User: How can a small helical binder cover a surface that mixes charged arginines with aromatic rings and exposed hydrophobic side chains? The target is a bacteriocin immunity protein from Lactococcus.

Target sequence: MFYKKEIKFSDGELAFLDSIYNLSMSAEIKSDERNILLSAKKELEKTGNVPKSINDLMNSFRLGAVQRSLSKPVSEFYSKLYQSNSATSGLTKGVALSTALLPIWDS

Starting binder: SLLEQTKNVINSLLDVLAFLIVKLEEAKAAKKKDKKLIKRLKKQIKALKKFIKKILRQAIKKFQKIADETGDPEAQEFVDELKIIYKALN

Expert: It has to bury nonpolar surface while leaving charged groups a partner or access to water. Here the binder's first helix pairs Asp15 with target Arg62 and Glu25 with target Arg68, while its second helix lies against target Leu102 and Trp105. All structures and effects on binding are a prediction model's estimates, presumably sensible but not measured.

User: With that design as the baseline, what about valine in place of Leu48 and isoleucine in place of Phe63?

Expert: The pair is predicted to be harmless. The binder gives up Leu48's packing against target Leu91, Phe63's glancing contact with target Trp105, and Thr6's hydrogen bond to that tryptophan. These contacts seem dispensable, but the mutant offers no advantage, so the baseline stays.

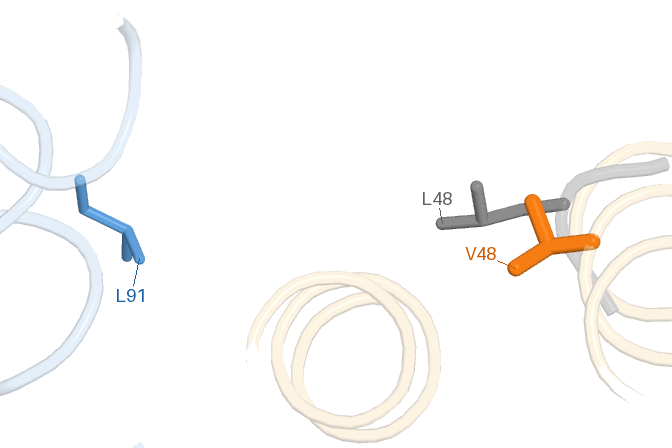
Valine in place of Leu48 near target Leu91, with the old side chain gray, the new one orange and target residues blue. These views use one predicted model apiece and draw its polar contacts as dashes; the text counts only contacts that most of the models share.

User: And glutamine in place of Glu26?

Expert: Predicted affinity is essentially unchanged. The glutamate only grazes target Glu76 and Ser79, and glutamine still brushes Glu76. Removing a charge so loosely engaged probably matters little.

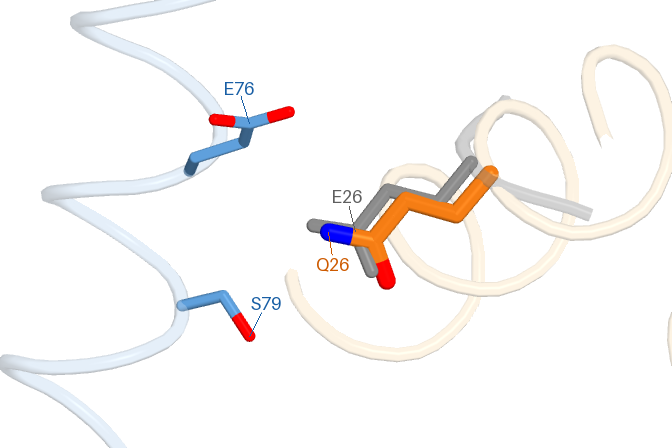
Glutamine in place of Glu26, with target Glu76 and Ser79.

User: What happens with alanine in place of Ile21 and serine in place of Val22?

Expert: Predicted binding is weaker. In the baseline, Ile21 rests against target Val66 and Arg68, and Val22 skims target Ala65, Ser75, Tyr78 and Ser79. The mutant cannot be placed reliably. Lost hydrophobic surface is a plausible cause, though neither mutation can be blamed alone.

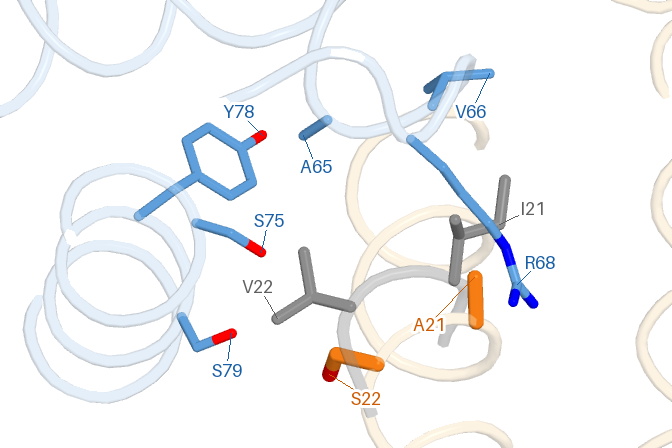
Alanine in place of Ile21 and serine in place of Val22, with target Val66, Arg68, Ser75 and Tyr78.

User: How about glutamine in place of Asn11 and methionine in place of Ile21?

Expert: Predicted affinity decreases sharply. Binder Asn11 normally lies against target Arg62, and Ile21 against target Val66 and Arg68. Both replacements are longer and more flexible, which may spoil the fit, but there is no dependable model of the new contacts.

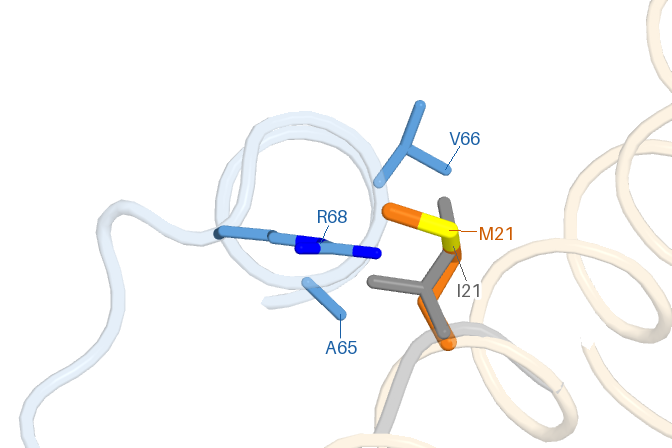
Methionine in place of Ile21, with target Ala65, Val66 and Arg68.

User: What does threonine in place of Lys23 do?

Expert: It is predicted to be harmless. The lysine's faint contacts with target Ser79 and Gln83 disappear, while binder Glu25 settles against target Arg68. Position 23 appears peripheral.

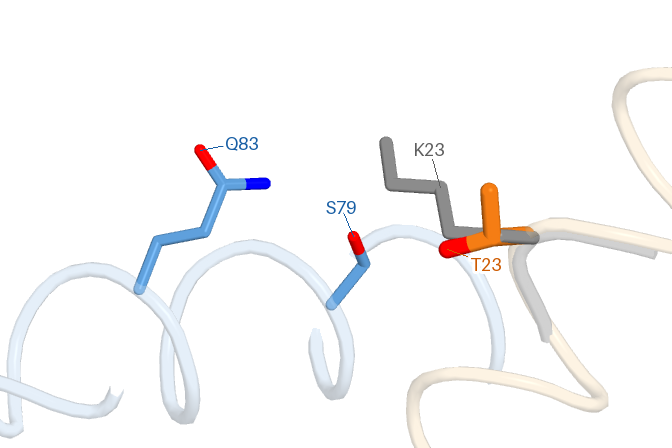
Threonine in place of Lys23, with target Ser79 and Gln83.

User: And threonine in place of Lys23 together with tyrosine in place of Gln58?

Expert: This mutant is about level by the score. Threonine again makes no lasting contact. Tyrosine keeps the glutamine's packing against target Leu102 and Trp105 and reaches Asp106, but binder Ala59 loses touch with that tryptophan, perhaps offsetting the gain.

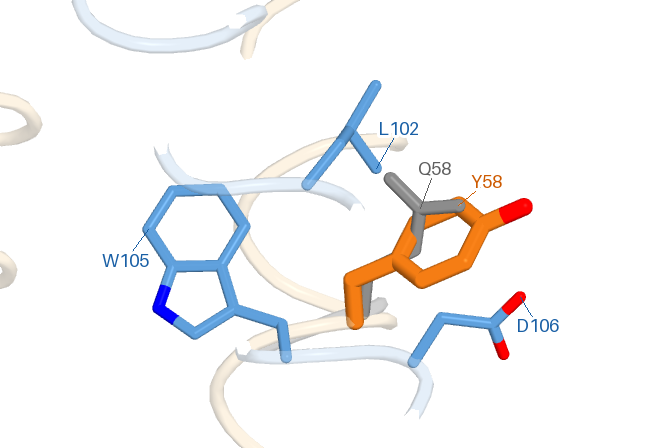
Tyrosine in place of Gln58, with target Leu102, Trp105 and Asp106.

User: What about leucine in place of Glu25?

Expert: Predicted binding is about as strong as before. A salt bridge to target Arg68 gives way to packing against the same residue, and binder Gln5 meets target Leu101. Arginine has a hydrocarbon stem as well as a charged tip, which may let it accept either partner.

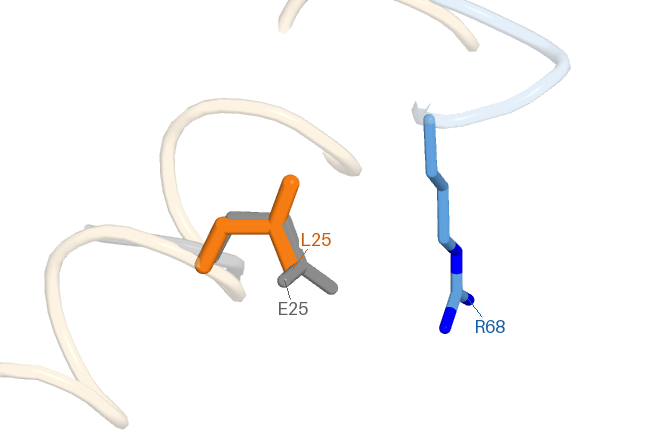
Leucine in place of Glu25, with target Arg68.

User: And aspartate in place of Leu17?

Expert: This is predicted to be very harmful. Leucine covers target Val66, whereas the mutant has no trustworthy bound arrangement. Burying a carboxylate against valine would strip away its water without supplying a polar partner, a likely reason for the loss.

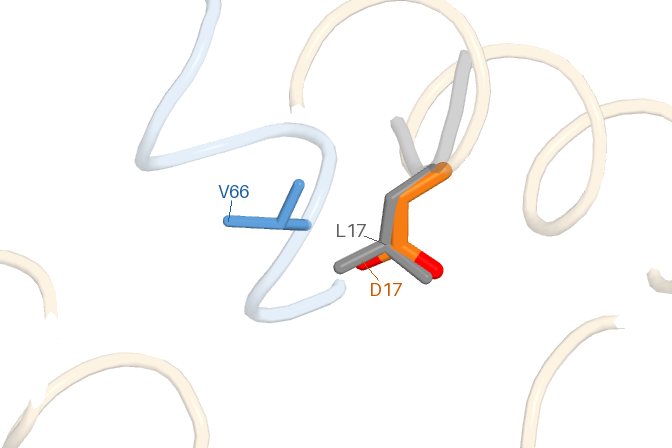
Aspartate in place of Leu17, with target Val66.

User: What happens with threonine in place of Val16 and arginine in place of Gln58?

Expert: Predicted affinity increases, and this mutant replaces the starting design as the baseline. Threonine, shaped much like valine, keeps the contact with target Leu91 and adds a hydrogen bond to target Tyr82. Arginine preserves packing against target Leu102 and Trp105 and forms a salt bridge with Asp106, although binder Ala59 loses its tryptophan contact. Either new polar interaction could account for the gain.

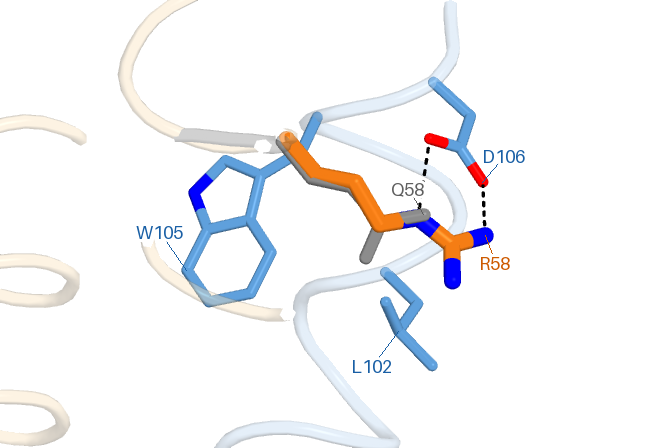
Arginine in place of Gln58, with target Leu102, Trp105 and Asp106.

User: How about glycine in place of Ala18?

Expert: It is predicted to be helpful and joins the baseline. Alanine presses against target Tyr78, while glycine only brushes that ring, Ala65 and Val66. Binder Asp15 gains a backbone hydrogen bond to target Tyr78, and binder Thr16 now packs against target Tyr82. Glycine usually costs helix stability, but removing the methyl group may let this helix sit closer.

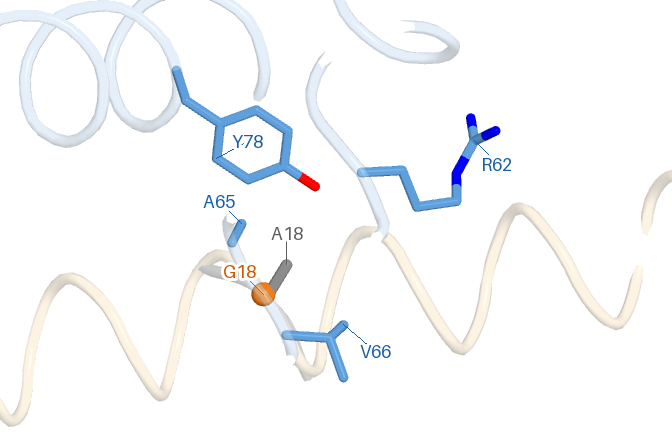
Glycine in place of Ala18, with target Ala65, Val66 and Tyr78.

User: What about arginine in place of Asp15 and leucine in place of Gly18?

Expert: The mutant is far inferior by the score, and its placement is uncertain. Binder Asp15 normally forms a salt bridge with target Arg62 and hydrogen bonds with target Tyr78. Arginine would bring like charges together, and leucine would crowd the close approach at position 18. Either could be responsible.

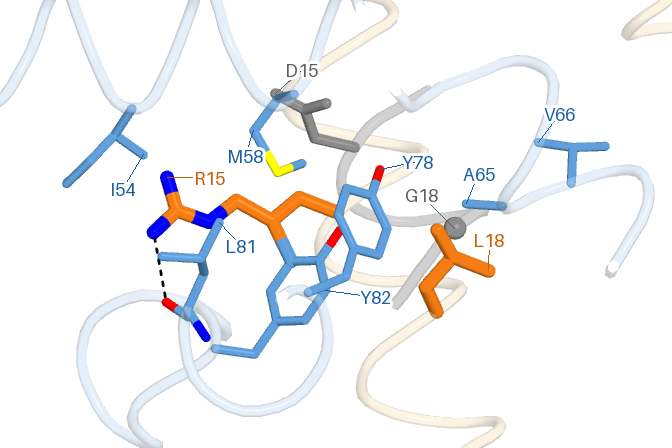
Arginine in place of Asp15 and leucine in place of Gly18, with target Met58, Ala65, Tyr78 and Tyr82.

User: And phenylalanine in place of Gln5 with tyrosine in place of Ile21?

Expert: Together they are predicted to be harmless, and the baseline stays. Phenylalanine firms up a light contact with target Leu101, and tyrosine retains the isoleucine's partners, target Val66 and Arg68. Binder Leu14 and Leu89 also reach that valine, so extra contacts need not mean stronger predicted binding.

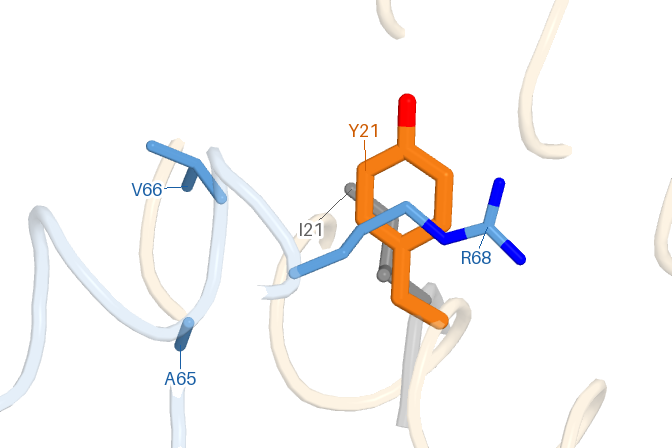
Tyrosine in place of Ile21, with target Ala65, Val66 and Arg68.

User: What does leucine in place of Val22 do?

Expert: Predicted affinity decreases. Leucine keeps valine's contact with target Ser75 and adds Tyr78, but binder Asp15 loses its backbone hydrogen bond to that tyrosine, and binder Thr16 stops packing against target Tyr82. Leucine branches farther from the backbone and may prop the helices apart.

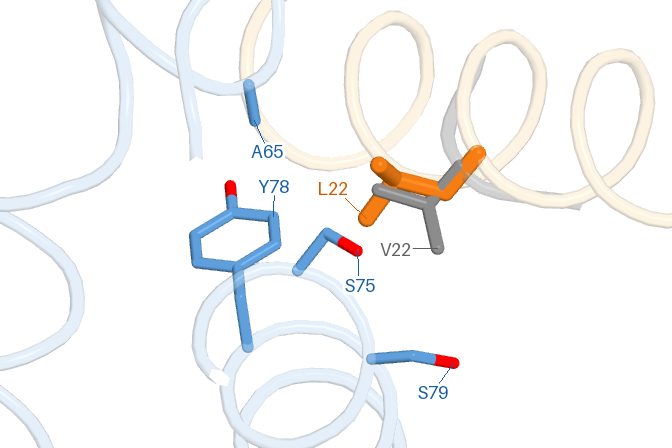
Leucine in place of Val22, with target Ser75 and Tyr78.

User: How about phenylalanine in place of Leu14, glutamate in place of Thr16, asparagine in place of Glu25 and valine in place of Ile55?

Expert: Predicted binding is much weaker, with no reliable picture of the complex. The mutations put at risk, respectively, packing against target Arg62, the hydrogen bond to Tyr82, the salt bridge with Arg68, and packing against Ser98 and Trp105. A partly buried charge at binder position 16 is one suspect, but the effects cannot be separated.

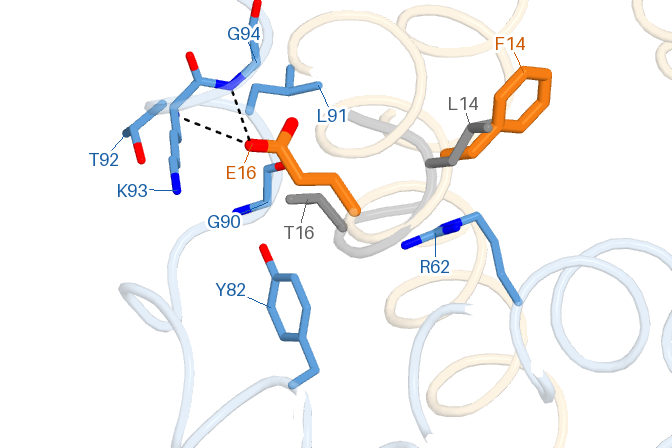
Glutamate in place of Thr16 and phenylalanine in place of Leu14, with target Arg62, Tyr82 and Leu91.

User: And glutamine in place of Val22?

Expert: Predicted affinity decreases greatly. Glutamine keeps the packing against target Ser75, hydrogen bonds to it and reaches Glu76, yet binder Asp15 again loses its backbone hydrogen bond to target Tyr78. The new bond may not repay the cost of fitting a longer, polar side chain here.

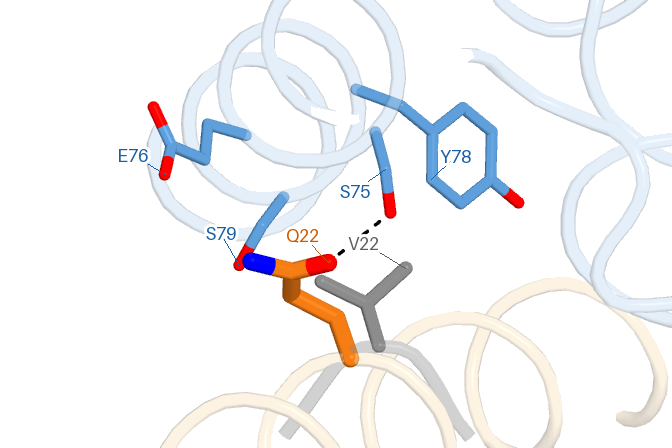
Glutamine in place of Val22, with target Ser75, Glu76 and Tyr78.

User: What about isoleucine in place of Leu3, valine in place of Thr6, tyrosine in place of Phe19 and leucine in place of Ile55?

Expert: The mutant roughly matches the baseline by the score and is not kept. Position 3 still has no lasting contact, valine loses threonine's hydrogen bond to target Trp105, and position 55 keeps its partners. Tyrosine adds a hydrogen bond to target Gln83, while binder Lys62 loses one to target Ser107. Gains and losses may cancel.

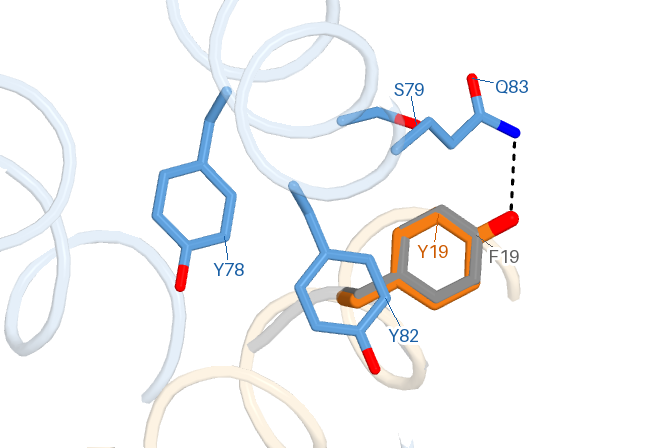
Tyrosine in place of Phe19, with target Ser79, Tyr82 and Gln83.

User: What does lysine in place of Arg58 do?

Expert: It is predicted to be harmless. Lysine reproduces the packing against target Leu102, Trp105 and Asp106 and the salt bridge to that aspartate, suggesting that either long, positive side chain serves. The baseline keeps arginine.

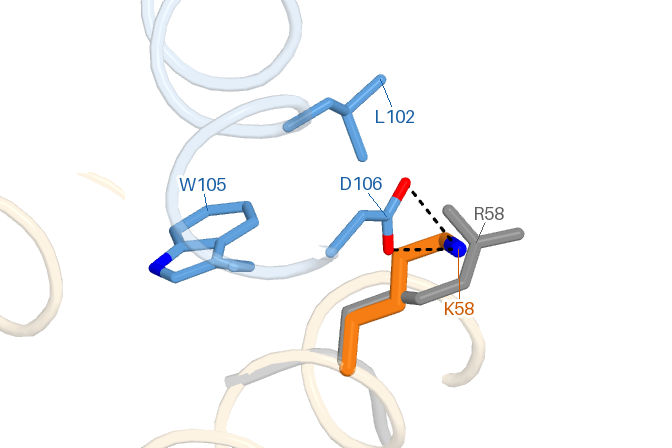
Lysine in place of Arg58, with target Leu102, Trp105 and Asp106.

User: And phenylalanine in place of Lys54?

Expert: Predicted affinity hardly moves, so lysine stays. It has no stable target contact, whereas the ring reaches target Leu102, and binder Gln5 packs against target Leu101. The contacts do not explain why this brings no benefit.

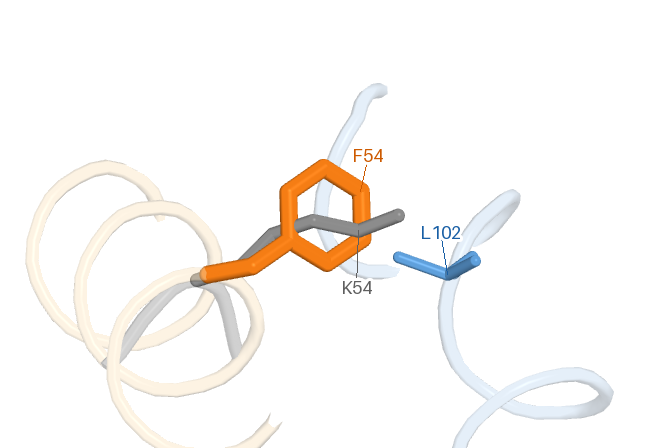
Phenylalanine in place of Lys54, with target Leu102.

User: How about phenylalanine in place of Leu13, tyrosine in place of Phe19, isoleucine in place of Val22 and glutamate in place of Lys62?

Expert: Predicted binding is stronger, and all four mutations enter the baseline. The binder shifts on the target. Isoleucine keeps target Ser75 and adds Tyr78, while tyrosine holds target Ser79 and Tyr82 but leaves Gln83. Position 13 releases target Gly94, position 62 releases target Trp105 and Ser107, and binder Leu2 and Thr6 also lose their contacts. Isoleucine branches next to the backbone, like valine, and may add packing without leucine's apparent crowding, but no single mutation can take the credit.

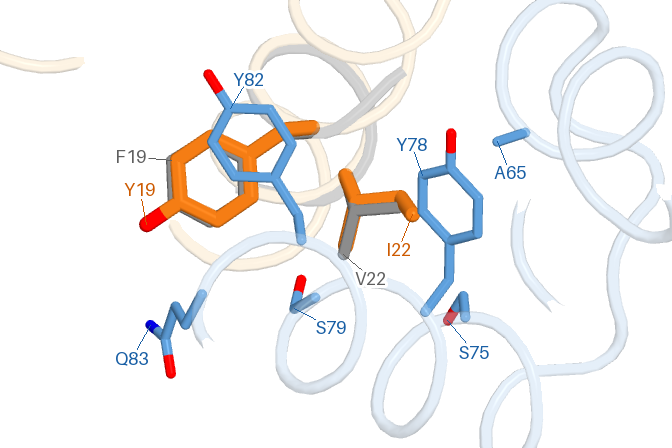
Tyrosine in place of Phe19 and isoleucine in place of Val22, with target Ser75, Tyr78, Ser79 and Tyr82.

User: Which design is best overall?

Expert: That latest baseline, which is far superior to the start by the score and has a confidently modelled interface. It carries Phe13, Thr16, Gly18, Tyr19, Ile22, Arg58 and Glu62.

Final sequence: SLLEQTKNVINSFLDTLGYLIIKLEEAKAAKKKDKKLIKRLKKQIKALKKFIKKILRRAIKEFQKIADETGDPEAQEFVDELKIIYKALN

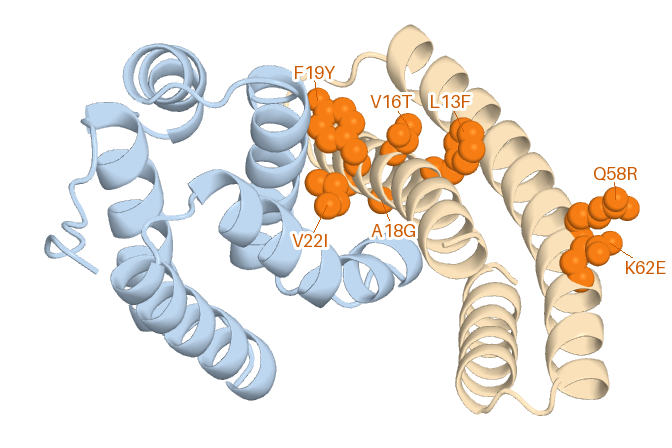
The whole final complex, with the target pale blue, the binder pale orange and side chains that differ from the start as orange spheres.

User: So what does this target want from a binder?

Expert: The predictions favor an interface carried by positions 11 to 25 of the first helix. Binder Asn11, Leu14 and Asp15 gather around target Arg62, with the aspartate supplying the opposite charge and a hydrogen bond to target Tyr78. A small hydroxyl side chain at 16 and an aromatic ring at 19 engage target Tyr82. Sizeable hydrophobic residues at 17 and 21 cover target Val66, glycine is favored at 18, and valine or isoleucine suits 22. At 25, either glutamate or leucine can partner target Arg68. Contacts around target Trp105 appear less essential.

The predictions disfavor aspartate at 17 and leucine or glutamine at 22. On the less direct evidence of combined mutations, they also argue against shrinking 21 and 22 together, pairing glutamine at 11 with methionine at 21, and placing a positive charge at 15 alongside bulk at 18.